# Shaping a nanobody against ribosomal protein uS2c

The target was small ribosomal subunit protein uS2c (rps2) from Bigelowiella natans: MNFELKNFNTIRINKNQTILIKTTNLENSSKEDTYQFILKMLKAGVHFGHKIKKWNPKMSPFIYQKLQGIHIIDIIQSYTYLKKACKLVYSKSLTDNYNTFLFVGTKKQSPIPNSIFYHASRCNSFYINNKWLSGMLTNWENTTRSINTLKYLKVYQKTNMFSKLSMKTHSIIDKKKNRLEKYFGGIQNMTSLPSTVILVGQHNEITASKECRKLGINNITILDTDCNPEFVDLFIPANDDSSSSLNLILGELQVAINIGRQKFCENLKTWKNSSSILKQI

The starting binder was a 121-residue nanobody: EVQLVESGGGLVQPGGSLRLSCAASGFTFSDNYMAWYRQAPGKGRELVAGIYSDDSTSYADSVKGRFTISRDNAKNTLYLQMNSLRPEDTAVYYCARDDYTWGSYTRTDYWGQGTLVTVSS

Backbone model:
Amino acid sequence: MNFELKNFNTIRINKNQTILIKTTNLENSSKEDTYQFILKMLKAGVHFGHKIKKWNPKMSPFIYQKLQGIHIIDIIQSYTYLKKACKLVYSKSLTDNYNTFLFVGTKKQSPIPNSIFYHASRCNSFYINNKWLSGMLTNWENTTRSINTLKYLKVYQKTNMFSKLSMKTHSIIDKKKNRLEKYFGGIQNMTSLPSTVILVGQHNEITASKECRKLGINNITILDTDCNPEFVDLFIPANDDSSSSLNLILGELQVAINIGRQKFCENLKTWKNSSSILKQI
Amino acid sequence: EVQLVESGGGLVQPGGSLRLSCAASGFTFSDNYMAWYRQAPGKGRELVAGIYSDDSTSYADSVKGRFTISRDNAKNTLYLQMNSLRPEDTAVYYCARDDYTWGSYTRTDYWGQGTLVTVSS
Repeated sequence: MNFELKNFNTIRINKNQTILIKTTNLENSSKEDTYQFILKMLKAGVHFGHKIKKWNPKMSPFIYQKLQGIHIIDIIQSYTYLKKACKLVYSKSLTDNYNTFLFVGTKKQSPIPNSIFYHASRCNSFYINNKWLSGMLTNWENTTRSINTLKYLKVYQKTNMFSKLSMKTHSIIDKKKNRLEKYFGGIQNMTSLPSTVILVGQHNEITASKECRKLGINNITILDTDCNPEFVDLFIPANDDSSSSLNLILGELQVAINIGRQKFCENLKTWKNSSSILKQI
Repeated sequence: EVQLVESGGGLVQPGGSLRLSCAASGFTFSDNYMAWYRQAPGKGRELVAGIYSDDSTSYADSVKGRFTISRDNAKNTLYLQMNSLRPEDTAVYYCARDDYTWGSYTRTDYWGQGTLVTVSS
């Protein structure tokens, strides 16, 4: 393994692990804060890619080196793209429209569905973490009908008329409600299409990615070394297999969304005060 | 010091067009959310249009298809092209910039003093 030695600094992530970082990628005014966050990313394993033979060659610009049969992602680029994504979602969260963000990640036998649910829930955003059904966004009218059916069944199950139905009818309605909850529970309060979709696990979510592209919806994706960056508007080159990596990245997006929503609430308060002053003149 | 200065407001007949400009000074005009707001007499301030760091845009429903937000990062200037103007578009129009520093989680907004647009026959 060969490194370009000039213009590099080293970061020690523990006693046995060290990585080189180009000095030209560090910002002067926040070098210590940047350094500490990069250490946090390294400790979370953000830089660990897939096995070398599973890579997509188009991810080559984002691969730092090969180590022990896997690709190591360039952590400086991971940091830079995460910063850009956080800035974008902050600005898009300057609104009272909670339909803005949809988090998508359905890969079974991985930390993705749980991480998606956890972080979307904590920034009052919507999610699909079980299965992406074809047409969920491109056929929004049908999706809205499915959402309304779910809401109706949840209310209907609490009525006296429902309690009087046969056991067979109870089971049919329960099965239908449970299926709808499984697929649409995370979007049941959505009233319009999102403006931004955050995707994890490109291979499992290719249909969702294509639907975003067709509708002109911004797509932010965590891309591991086996992914295609050409299908995405904004991406974060990062490990998408580890819970600690996902929770760090999605956590920063969650915080940025919450900060922007808080700022919007503060702006509304200022605007109300300004309106009162103008009326007095 | 950060300053935003709007220009291009004026009197125009219904159906007419105006182009508002917002010149920025005291900072670099890159990669931040910028927006146009308006405030009609006796009303609250409302968002008209926004442009995001990826150059995507958003519009209030009342102006979609009639107004276009754009910016020129080389000139540090934000624009609002207003077409098919209606009397209800009469307002003071404000340019705004929202700065967000990821890492420190610092957020600051800046407002211009406004430019008056009057649409009347």

The site was largely helical. The binder's CDR1 and CDR2 loops faced target K87 to L94, CDR3 reached across to target F37 and E252 to E266, and the framework rested against target W271.

All structures and effects described here were predicted by computation, and none was checked by experiment. Residues are numbered sequentially along each chain, not by an antibody scheme. Each candidate was compared with the parent sequence, the best design up to that point.

## The CDR3 aromatics and the edge of CDR2

The predicted effect of S56->D + W102->R on affinity was probably detrimental. Binder W102 had nestled among target F37, Y79, L82, K83, C86 and E252. Arginine formed a salt bridge with E252 but otherwise kept only F37, while binder D56 paired with target K92. The new charge pairs may not have repaid the loss of a broad ring, though neither replacement was tested alone here.

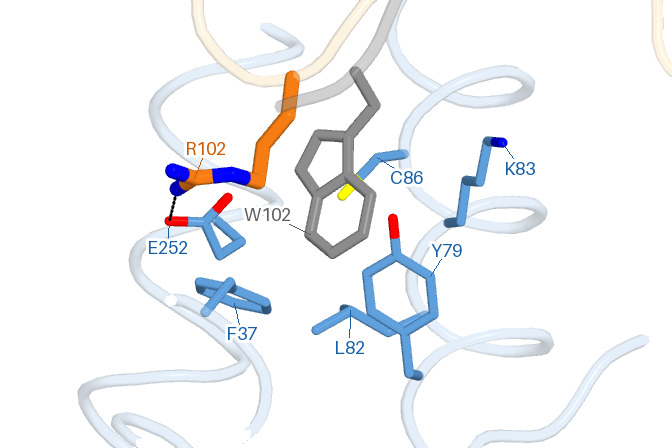
W102->R is shown beside target F37, Y79 and E252, with the old side chain gray, the new one orange and target residues blue. Throughout, dashed lines are the polar contacts of just the one model drawn; some don't hold up in repeat predictions, and the text doesn't count them.

D54->M + Y100->M + W102->E, placed in the parent sequence, shifted predicted binding very unfavorably. Binder D54 had touched target L88, and binder Y100 had lain against target K87, Y90, A256 and I259. No reliable binding arrangement emerged, so the new contacts were unknown. Stripping two aromatic rings from largely nonpolar surroundings was a plausible cause.

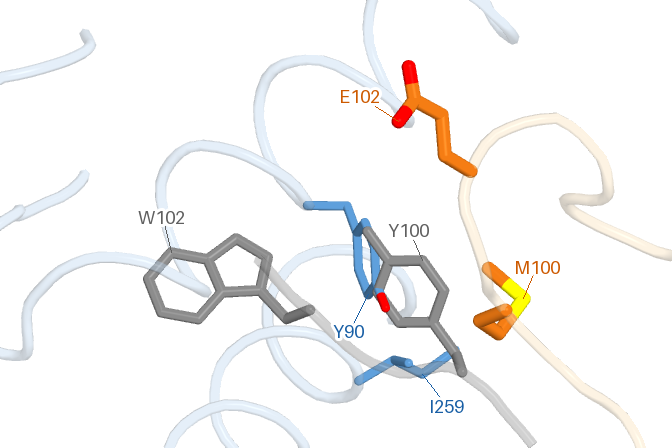
Y100->M + W102->E is shown near target Y90 and I259, with the old binder laid onto the new pose.

## Around target K87

With N32->D + T106->R + R107->Y + Y110->H introduced, predicted affinity rose slightly, and this candidate became the parent sequence. Binder D32 turned a hydrogen bond with target K87 into a salt bridge. Binder Y107 retained the packing against target Y90, I259 and K263, giving up a salt bridge to E266 but removing a positive charge beside K263. Binder positions 106 and 110 made no lasting contact, and no single replacement could be credited.

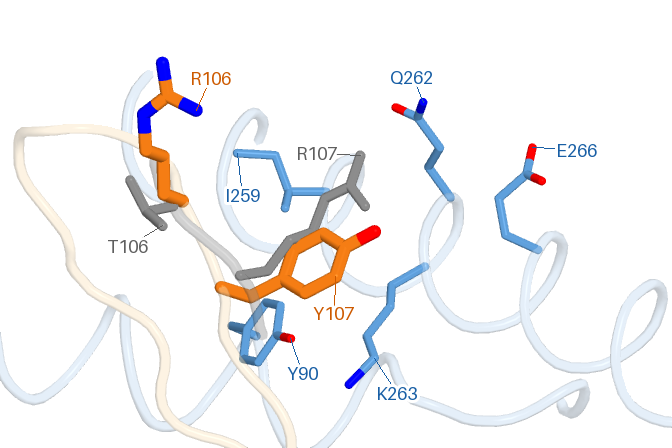
R107->Y + T106->R is shown with target Y90, I259, K263 and E266.

Within the binder, D32->N + T101->K + R106->E did not appreciably alter computed affinity. The salt bridge from position 32 to target K87 disappeared, while positions 101 and 106 stayed clear of the target. The binder shifted, and its R45 gained backbone hydrogen bonds with target W271 and N273, possibly offsetting the loss.

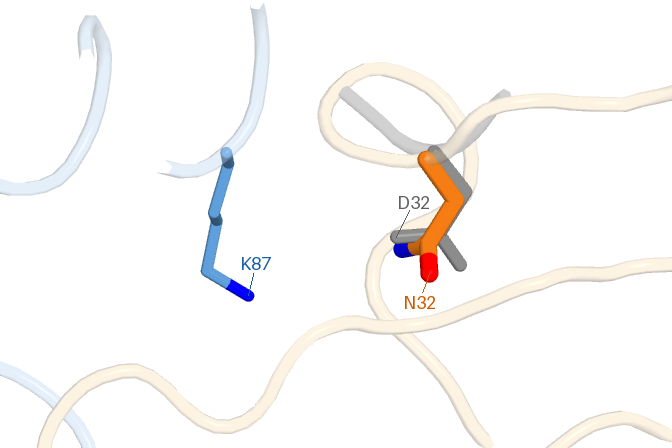
D32->N is shown beside target K87.

Relative to the parent sequence, D32->N + G50->S made the modelled interaction neither stronger nor weaker. Binder position 32 again let go of target K87, and position 50 had no consistent contact before or after. This suggested that the salt bridge was worth little, as is common when water competes for both charges.

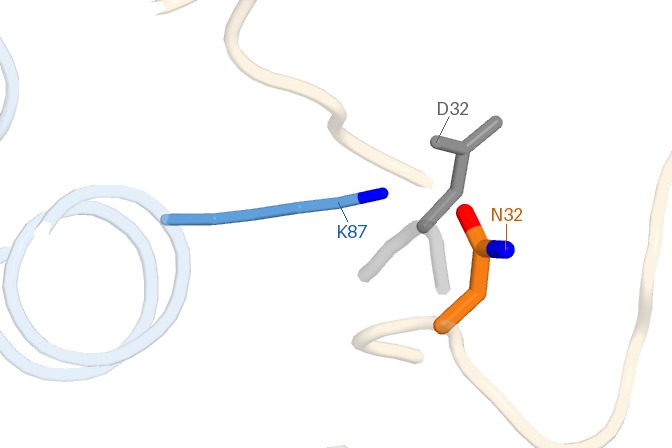
Target K87 is drawn with the D32->N replacement.

D32->T left the binder's predicted hold on the target tighter, and it was carried forward. Threonine gave up the salt bridge and made no steady contact itself, but the backbone of binder Y100 gained a hydrogen bond to target K87. The benefit may therefore have been indirect, with the lysine better placed to meet CDR3.

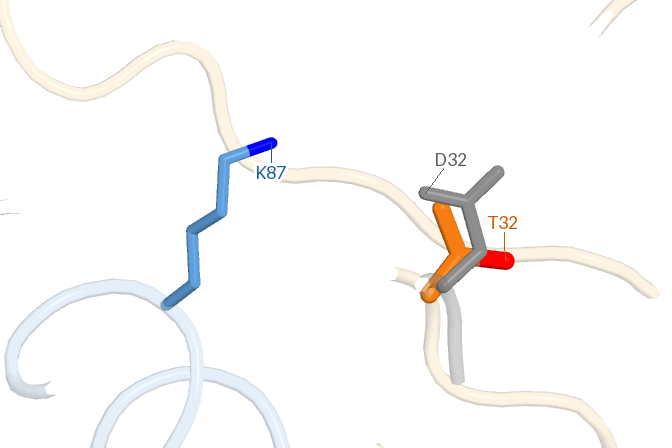
D32->T is shown beside target K87.

The expected effect of T32->N + R97->A on affinity was detrimental. Binder N32 only grazed target K87, and position 97 had no regular target contact in either form. Yet the binder moved: its D99 lost a salt bridge to K87, and its Y100 lost both the backbone bond to K87 and packing against target C86. Either replacement might have disturbed the support beneath CDR3.

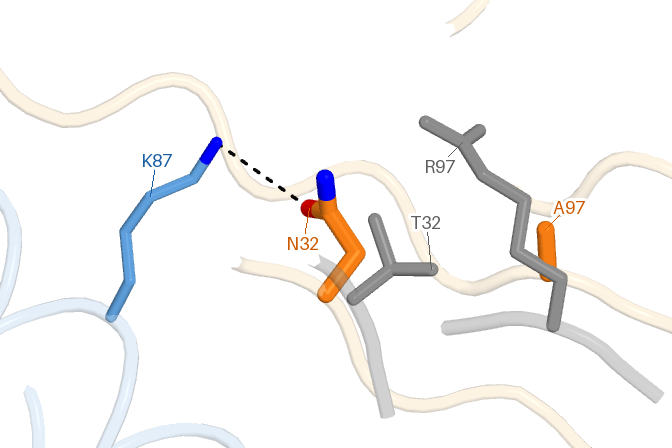
T32->N + R97->A is shown with target K87.

F27->S + T32->N, placed in the parent sequence, shifted predicted binding slightly for the worse. Binder position 27 stayed off the target and N32 merely brushed K87. Binder D99 again parted from target K87, Y100 from target C86, and D54 lost a hydrogen bond to target N218. Residues with little contact of their own apparently helped position the loops.

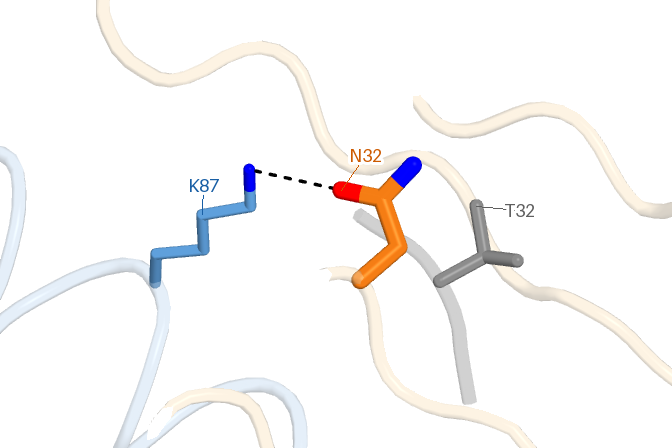
T32->N is shown beside target K87.

## The two flanks: target T95 and E252 to E266

With T32->N + S58->H + T101->E + Y107->R introduced, computed affinity rose slightly, giving a new parent sequence. Binder H58 reached target T95, which serine had not, and binder Y52 gained a hydrogen bond to the same residue. Binder R107 recovered its salt bridge to target E266, along with the like charge near K263. Positions 32 and 101 made no steady contact. The added grip on T95 may have helped, but was not isolated.

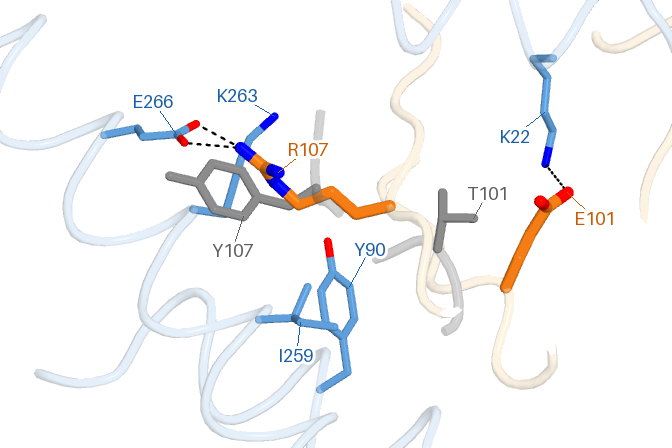
Y107->R + T101->E is shown with target K22, Y90, K263 and E266.

Within the binder, Y105->H + R107->Y left predicted affinity essentially unaltered. Binder H105 preserved tyrosine's hydrogen bond to target E252 and its contact with V255. Binder Y107 met target E266 through a hydrogen bond instead of a salt bridge, dropping both the contact with I259 and the charge conflict with K263. Each position seemed able to serve similar partners with different chemistry.

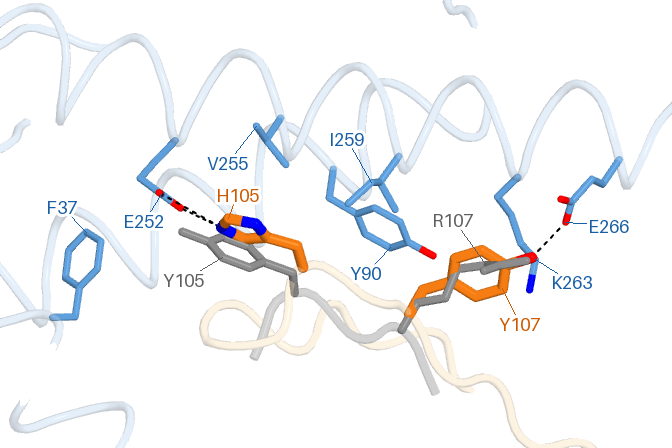
Y105->H + R107->Y is shown with target E252, V255, K263 and E266.

Relative to the parent sequence, D54->E + R97->Y + D98->A + S104->V + Y105->L made the modelled interaction far weaker, with no dependable pose. Binder D54 had engaged target L88, K92 and N218, binder D98 had bonded to target Y90 and K263, and binder Y105 to target E252. Alanine and leucine side chains cannot form such polar bonds, which may have mattered, but the damage could not be assigned among five replacements.

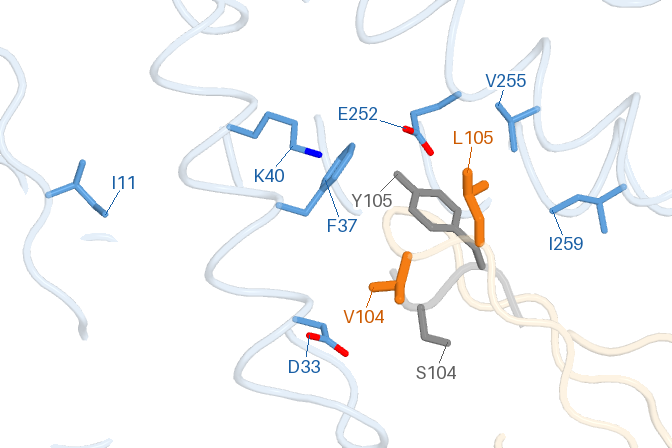
S104->V + Y105->L is shown with target F37, E252, V255 and I259.

H58->T + R97->D + D99->I + Y100->I + H110->Q left the predicted hold far looser. Binder position 58 lost target T95, and position 99 lost its salt bridge to target K87. Binder I100 touched target K87 and Y90 but missed C86, A256 and I259, which tyrosine had reached. Greasiness alone seemed a poor substitute for the ring's reach, although the other replacements could have shared the blame.

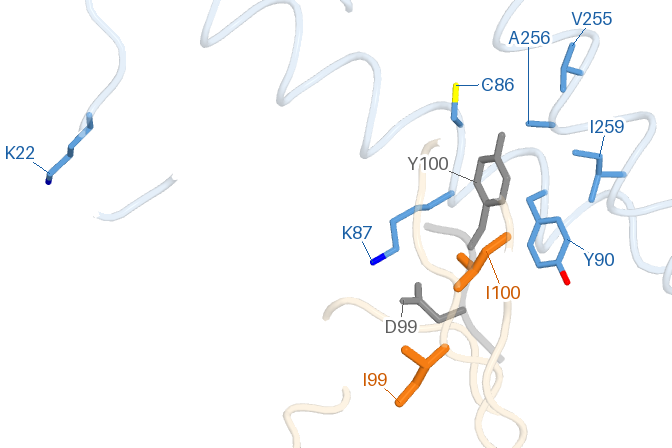
D99->I + Y100->I is shown with target C86, K87, Y90, A256 and I259.

The predicted effect of G50->A + S53->N + H58->R + Y105->H + R107->Y on affinity was beneficial, and all five entered the parent sequence. Binder N53 hydrogen-bonded to the backbone of target K84 and leaned on L88, which serine had only skimmed. Binder R58 traded target T95 for a salt bridge with D96, while A50 lightly touched T95. Binder H105 and Y107 bonded to target E252 and E266, respectively.

Because that last pair had been neutral alone, the CDR2 replacements probably contributed. The gain came even though binder D54 lost its bonds to target K92 and N218, and D98 its salt bridge to target K263.

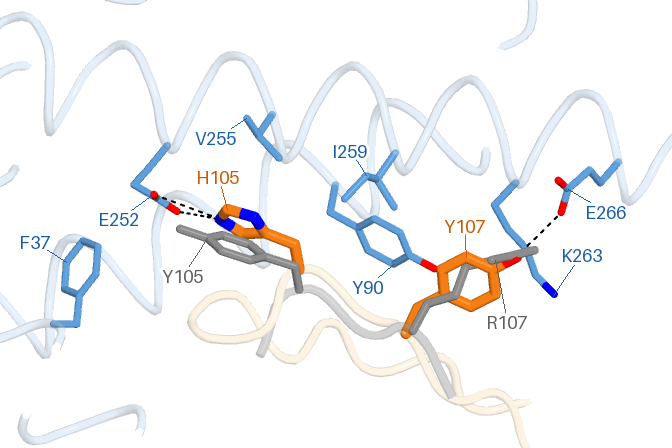
Y105->H + R107->Y is shown with target Y90, E252, I259 and E266.

## CDR2 near target D96 and CDR3 near target F37

R58->H, placed in the parent sequence, left predicted binding about where it was. Histidine exchanged the salt bridge with target D96 for a hydrogen bond and settled against T95, while binder D98 regained its pairing with target K263. A full positive charge at position 58 thus appeared dispensable.

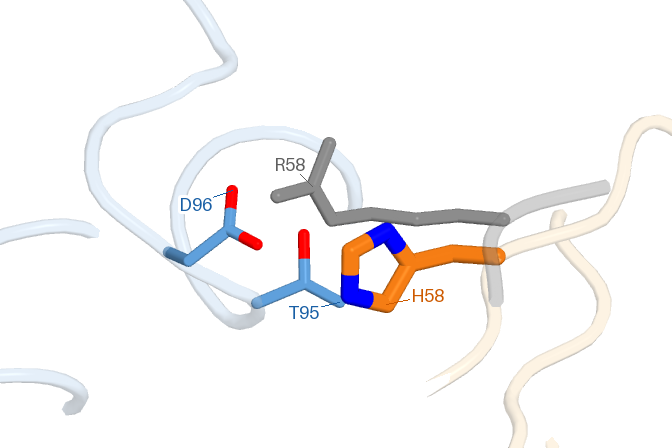
R58->H is shown beside target T95 and D96.

With R58->H + D99->E + G103->L introduced, computed affinity held steady. Binder L103 reached target D33, F37 and Y79, where glycine had offered no side chain. However, H58 scarcely met the target, and E99 lost the salt bridge to target K87, which paired with binder D31 instead. The gains and losses may have cancelled.

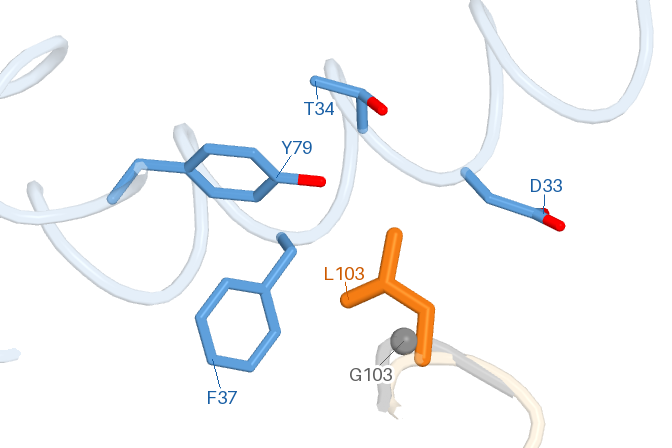
G103->L is shown with target D33, T34, F37 and Y79.

Within the binder, S56->D + R58->H greatly decreased predicted affinity. The pose changed: binder H58 sat at target S91 and K92 rather than D96, and binder Y33 lost its packing on target S91, L94 and T95. Position 56 drifted from the fringe of target K92 and N218 to that of K84 and L88. Since R58->H alone had been neutral, aspartate at 56 was the likely culprit, at least in this pairing, though its faint contacts did not explain why.

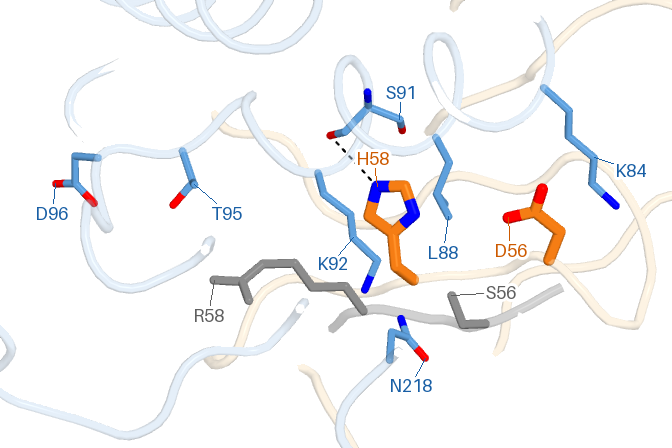
S56->D + R58->H is shown with target L88, S91, K92 and D96.

Relative to the parent sequence, R58->H + G103->L made the expected interaction neither stronger nor weaker. Binder L103 covered target D33, T34, F37 and Y79, but H58 lost target D96 and only grazed T95, and binder N53 slipped off target L88. Extra packing at one end of the site evidently did not guarantee a net gain.

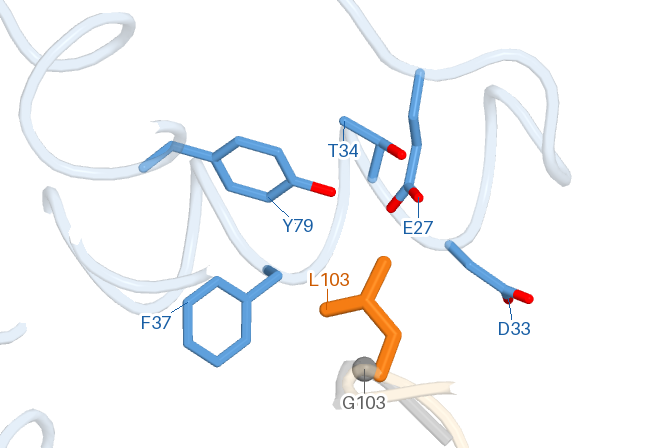
G103->L is shown with target E27, D33, T34, F37 and Y79.

## The whole interface

The best design was the candidate made by G50->A + S53->N + H58->R + Y105->H + R107->Y, which also inherited E101, R106 and H110. It was predicted to bind far better than the starting nanobody, with a confidently modelled interface.

Its sequence was: EVQLVESGGGLVQPGGSLRLSCAASGFTFSDNYMAWYRQAPGKGRELVAAIYNDDSTRYADSVKGRFTISRDNAKNTLYLQMNSLRPEDTAVYYCARDDYEWGSHRYTDHWGQGTLVTVSS

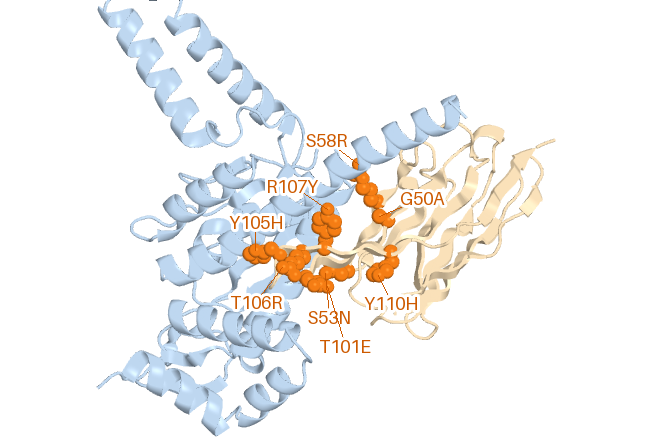
The final complex is shown with the target pale blue, the binder pale orange and side chains that differ from the start as orange spheres.

The predictions favored large aromatics at the center of CDR3: binder W102 against target F37, Y79 and L82, and binder Y100 against target Y90 and I259. Beside them, they favored keeping binder D98 for target Y90 and D99 for target K87. Binder position 105 suited a hydrogen-bonding ring, tyrosine or histidine, facing target E252, and position 107 accepted tyrosine or arginine facing target E266.

On the other flank, the favored design laid binder Y33 and Y52 along the target helix around S91, with N53 reaching the backbone of target K84 and arginine at 58 reaching target D96, where histidine served about as well. Framework Y37, R45 and W111 surrounded target W271.

The predictions argued against aspartate at binder position 56 and against combinations that removed the rings at 100 or 102. Candidates replacing binder R97 or D98 also fared poorly, although neither change was tested alone.